Interviewer: The target is a coil containing protein from unclassified Caudoviricetes.

Target sequence: MKDLLLVVRPDGEEIRVNLNDTYPNCSFRLVSEAKQKKPRHLDEFIVEHLAFEPQGRVHGDMLIRAFKRAHHTSLSDRDISIALSTALRLRGADKSVVSIKGIKLQGYKGVRLL

Starting binder sequence: GDEEAEKLFAQLAKQEKFEKAAKKSGKKRKIYIRLVVDQPGEDEENIFDFEITSSSSDFTKQVRKIFLKVVRALKKEFPGANINVDVELVN

Designer: Every structure and outcome here is a computed prediction, with no experiment to confirm it.

Interviewer: Would you keep or drop the variant with glutamate in place of the binder's Asp49?

Designer: Keep it; predicted binding improves. This position, on the binder's second strand, retains its backbone hydrogen bonds to the target's Val31 and Ser32. Glutamate trades a further hydrogen bond with Ser32 for packing and forms a salt bridge with the target's Arg78, probably thanks to its longer reach.

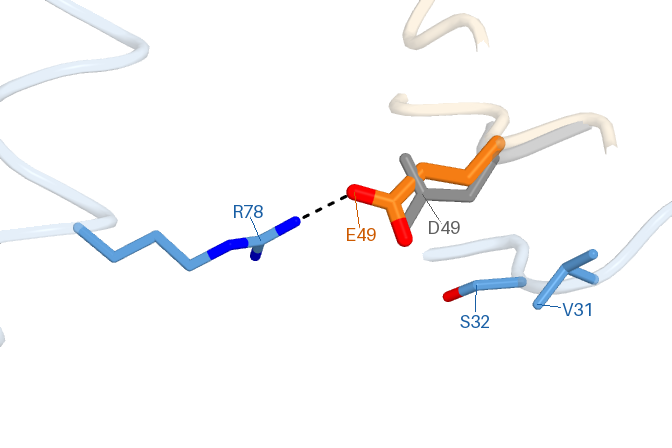
Glutamate in place of Asp49 near Val31, Ser32 and Arg78, with the old side chain gray, the new one orange and target residues blue. Only one of the repeated predictions is pictured each time, with dashes for its possible hydrogen bonds; some don't hold up in repeat predictions, and the text doesn't count them.

Interviewer: Does affinity improve with lysine in place of Glu42 and asparagine in place of Glu51?

Designer: No, predicted affinity drops, so both glutamates stay. Loop position 42 loses its backbone hydrogen bond to the target's Lys38. Strand position 51 keeps its backbone pairing with the target's Arg29 and now touches Val31, but forfeits the Arg29 salt bridge. Removing acids near basic residues plausibly hurts, though either mutation could be responsible.

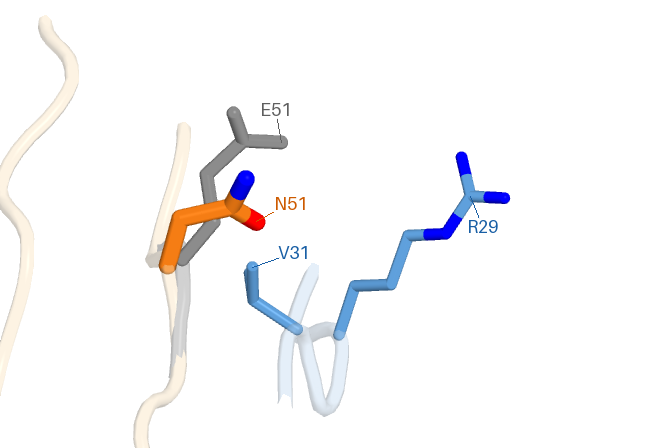
Asparagine in place of Glu51 near the target's Arg29 and Val31, with the old binder laid onto the new pose.

Interviewer: Would aspartate in place of Glu16, with tyrosine in place of Phe78, bind any differently from the best design so far?

Designer: Yes, more strongly in the prediction, and both carry forward. In the second helix, Asp16 settles against the target's Val97, which glutamate only grazed. Loop position 78 has no lasting target contact either way. The binder's Val36 also gains contact with the target's Ile82, but neither mutation can be credited alone.

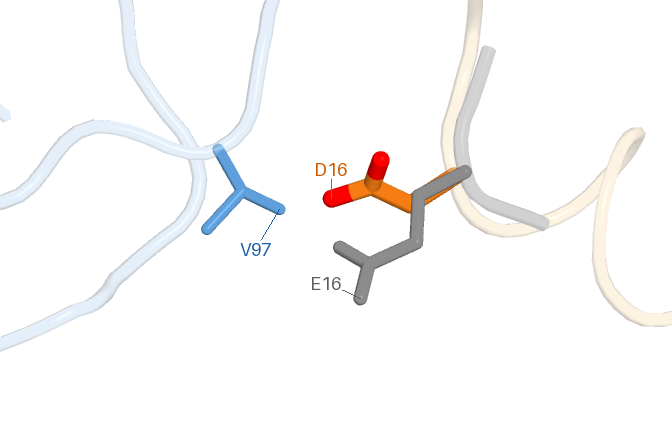
Aspartate in place of Glu16 beside the target's Val97.

Interviewer: Keep or drop aspartate in place of Phe48?

Designer: Drop it; predicted binding suffers severely. Phenylalanine, on the second strand, rests against the target's Leu30 and Glu33. With aspartate, the complex can't be placed reliably, so the new contacts are unknown. A short acid is presumably ill suited to a spot between a leucine and another acid.

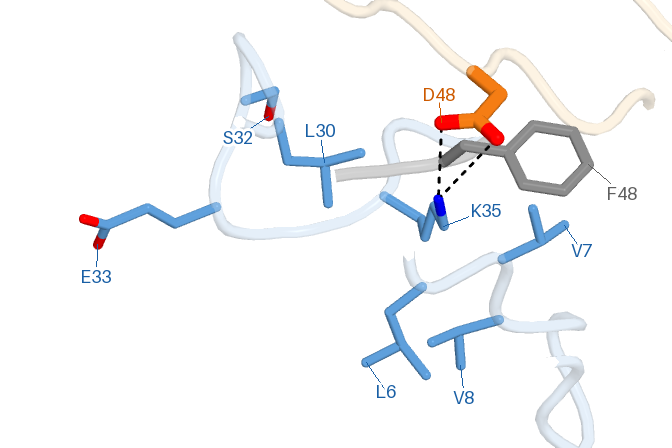
Aspartate in place of Phe48, with target residues including Leu30, Ser32 and Glu33.

Interviewer: Do tyrosines in place of both Arg34 and Phe50 raise affinity?

Designer: No, modelled affinity falls, and neither is kept. On the first strand, Tyr34 replaces a like-charge encounter with the target's Arg78 by a hydrogen bond, which looks helpful. But Tyr50 loses the target's Leu6 while retaining Phe28 and Leu30, and the binder's Val36 and Ile47 lose the target's Ile82. The hydroxyl at 50 may suit its greasy surroundings poorly, though this pair can't establish that.

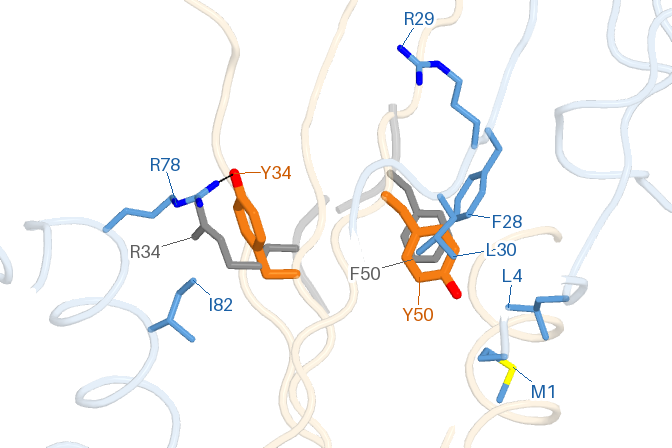
Tyrosines in place of Phe50 and Arg34 near the target's Phe28, Leu30, Arg78 and Ile82.

Interviewer: Would methionine in place of Phe48 change binding?

Designer: Essentially no, by the prediction, so phenylalanine stays. Methionine still lies against the target's Glu33, though it loses Leu30. Taken with the aspartate result, this suggests the position needs nonpolar bulk but not necessarily a ring.

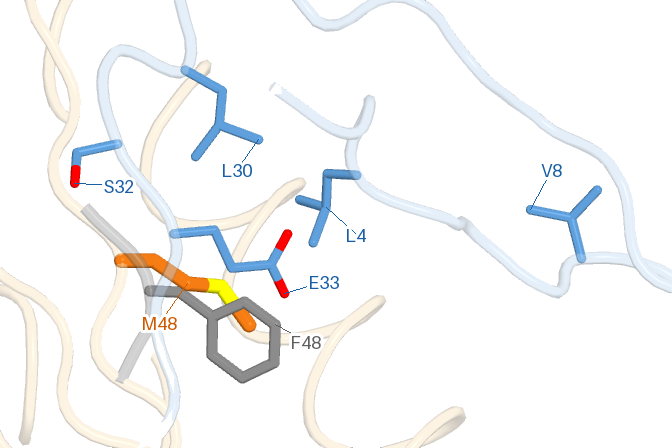
Methionine in place of Phe48 near the target's Leu30 and Glu33.

Interviewer: Would you keep tyrosine in place of Glu45?

Designer: Keep it; computed binding improves. This second-strand position preserves its backbone pairing with the target's Gln36 and its contact with Lys38, while the ring also reaches Ala83 in a target helix. That extra packing likely helps, as may a new backbone hydrogen bond between the binder's Gln39 and the target's Lys38.

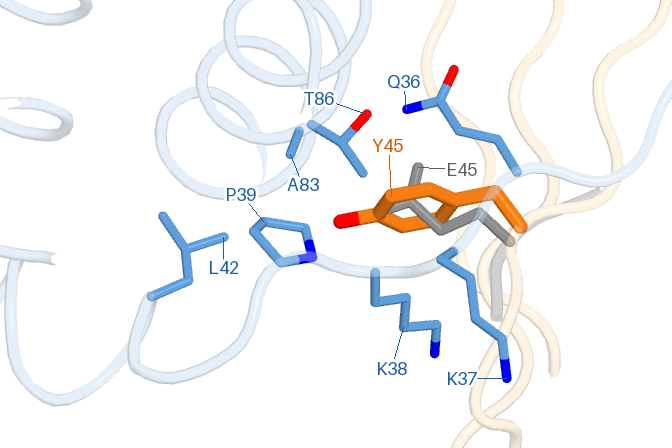
Tyrosine in place of Glu45 near the target's Gln36, Lys38 and Ala83.

Interviewer: Does affinity benefit from isoleucine in place of Arg34 and leucine in place of Asn82?

Designer: No, predicted affinity is steady, and neither carries forward. Isoleucine removes the positive charge near the target's Arg78 but has little contact with it or Ile82. On the third strand, Leu82 sits more closely against the target's Leu90, while the binder's Asn84 and Val85 lose hydrogen bonds to the target's Arg89. Gains and losses may cancel.

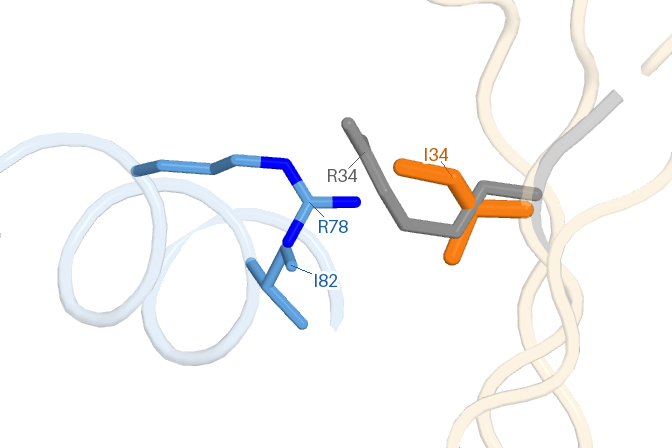
Isoleucine in place of Arg34 near the target's Arg78 and Ile82.

Interviewer: Would glutamate in place of Lys28 make a difference?

Designer: Essentially none is predicted, so lysine stays. This binder loop position makes no sustained target contact with either charge.

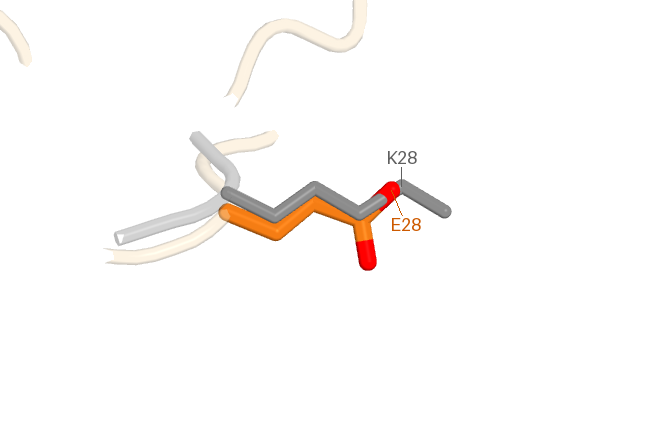
Glutamate in place of Lys28, with no target residue close enough to draw.

Interviewer: Keep or drop valine in place of Leu68?

Designer: Either way; modelled binding doesn't shift, and leucine remains. Neither side chain at this third-helix position engages the target, which probably explains the tolerance.

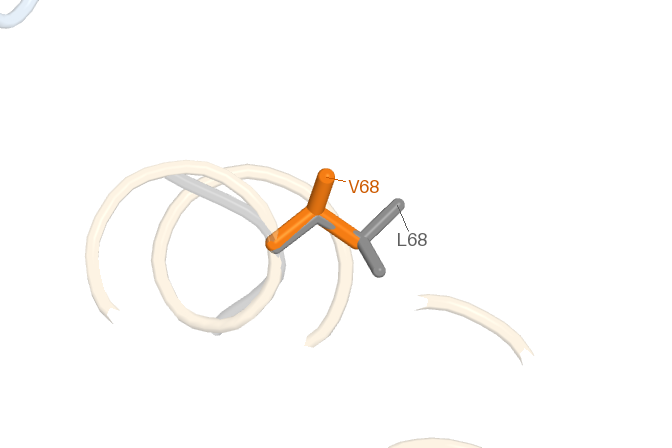
Valine in place of Leu68, with no target residue near enough to show.

Interviewer: Does affinity improve with valine in place of Ser54, leucine in place of Val70 and methionine in place of Lys75?

Designer: Yes, predicted affinity improves, and all three carry forward. From the third helix, Leu70 keeps contact with the target's Phe28 and extends to Leu19. Val54, on the second strand, loosens contact with the target's Cys26, and position 75 remains out of contact. Fuller hydrophobic packing at 70 is a plausible cause, but it isn't isolated.

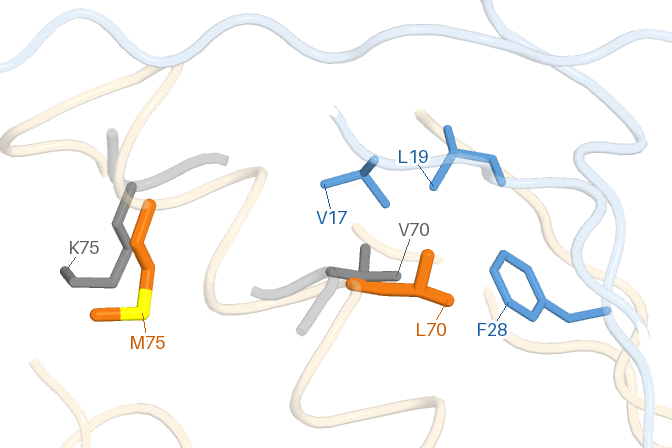
Leucine in place of Val70 and methionine in place of Lys75, with the target's Val17, Leu19 and Phe28.

Interviewer: Would lysine in place of Ser25, with leucine in place of Tyr32, bind differently from the best design so far?

Designer: No, about the same in the prediction, so neither is adopted. Loop position 25 stays clear of the target. On the first strand, leucine only brushes the target's Val31, where tyrosine lay against it, so that contact may matter little.

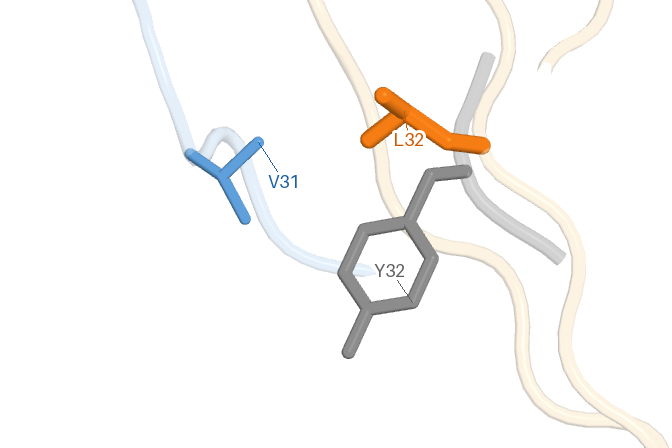
Leucine in place of Tyr32 beside the target's Val31.

Interviewer: Would you keep threonine in place of Ser55?

Designer: It makes no difference to predicted binding, so serine stays. Both make the same hydrogen bonds from this loop to the backbone of the target's Asn25, and the extra methyl group apparently adds nothing.

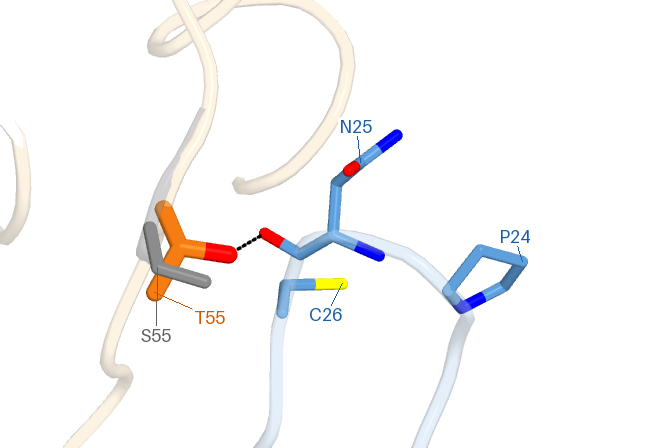
Threonine in place of Ser55 near the target's Pro24, Asn25 and Cys26.

Interviewer: Is affinity higher with leucine in place of Gln62, tyrosine in place of Lys69 and histidine in place of Lys76?

Designer: No, computed affinity holds level, and these third-helix mutations are left behind. Leu62 adds the target's Asn25 to its Cys26 contact. Tyr69 gives up the target's Val17, a salt bridge with Asp21 and a hydrogen bond with Tyr23, resting instead on Leu4 and Leu5. His76 loses the target's Val8. New packing may offset the losses.

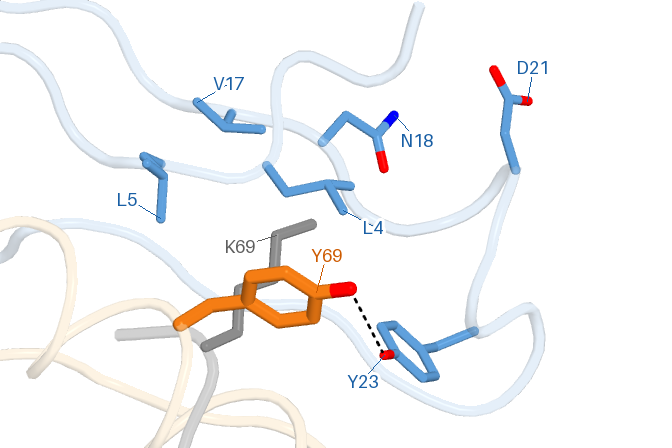
Tyrosine in place of Lys69 among the target's Leu4, Leu5, Val17, Asp21 and Tyr23.

Interviewer: Would glutamate in place of Lys28 change anything in the best design so far, now that it carries Val54, Leu70 and Met75?

Designer: No, predicted binding is essentially unchanged. The position still has no steady partner on the target, and lysine stays.

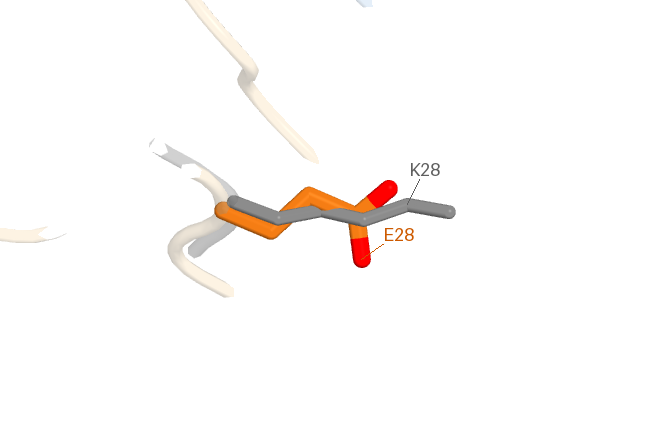
Glutamate in place of Lys28, with no target residue within drawing range.

Interviewer: Keep or drop aspartates in place of Asn82 and Asn84, with glutamate in place of Val90?

Designer: Drop them; predicted binding suffers. On this third strand, Asp84 gains a salt bridge with the target's Arg89 but loses a hydrogen bond to Thr86. Asp82 puts charge against the target's nonpolar Leu90, and position 90 stays out of contact. The binder's Lys14 also loses its salt bridge with the target's Asp94. The combined acidity may cost more than the new bridge returns.

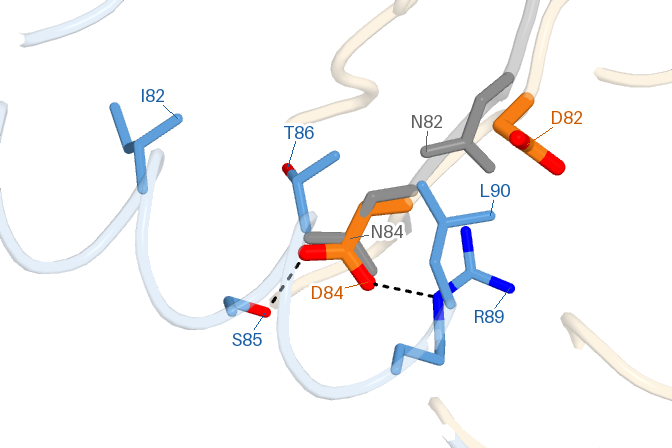
Aspartates in place of Asn84 and Asn82 near the target's Ser85, Thr86, Arg89 and Leu90.

Interviewer: Does lysine in place of Ser25, on its own, improve affinity?

Designer: No, modelled affinity is steady, and serine stays. Neither residue makes lasting contact with the target from this loop.

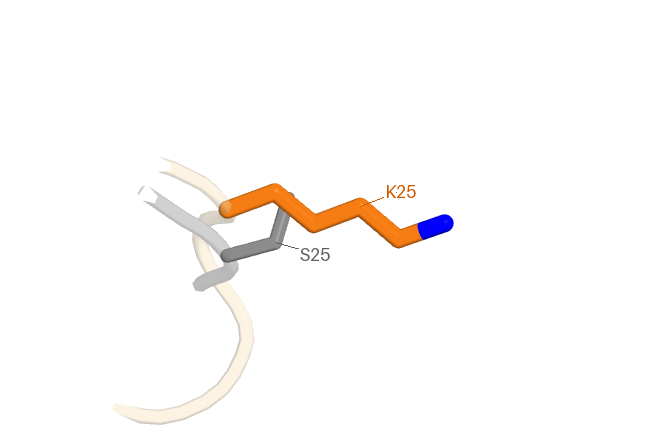
Lysine in place of Ser25, with no target residue close enough to draw.

Interviewer: Which design is best overall?

Designer: The one carrying Asp16, Tyr45, Glu49, Val54, Leu70, Met75 and Tyr78. It is predicted to bind far better than the start, with a confidently modelled interface.

Final sequence: GDEEAEKLFAQLAKQDKFEKAAKKSGKKRKIYIRLVVDQPGEDEYNIFEFEITVSSSDFTKQVRKIFLKLVRALMKEYPGANINVDVELVN

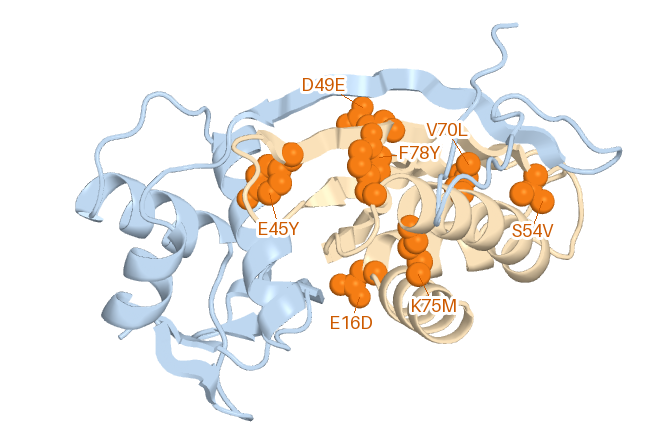
The whole final complex, with the target pale blue, the binder pale orange and side chains that differ from the start as orange spheres.

Interviewer: What does this target want from a binder?

Designer: The predictions favor an extended backbone pairing, with binder residues 43 to 55 running along the target from Lys38 back to Asn25. Along that stretch, they favor nonpolar bulk at 48, either phenylalanine or methionine, tyrosine at 45 reaching the target's Ala83, and glutamate at 49 reaching its Arg78.

Evidence from combined mutations is less certain, but supports glutamates at 42 and 51 near the target's Lys38 and Arg29, and Phe50 and Leu70 against the hydrophobic patch of its Leu19, Phe28 and Leu30. Binder positions 25, 28 and 68 tolerate the changes tried.

Above all, the predictions argue against aspartate at 48. They also disfavor removing the acids at 42 and 51 together, pairing tyrosines at 34 and 50, and crowding the third strand with acids, even when that adds a salt bridge.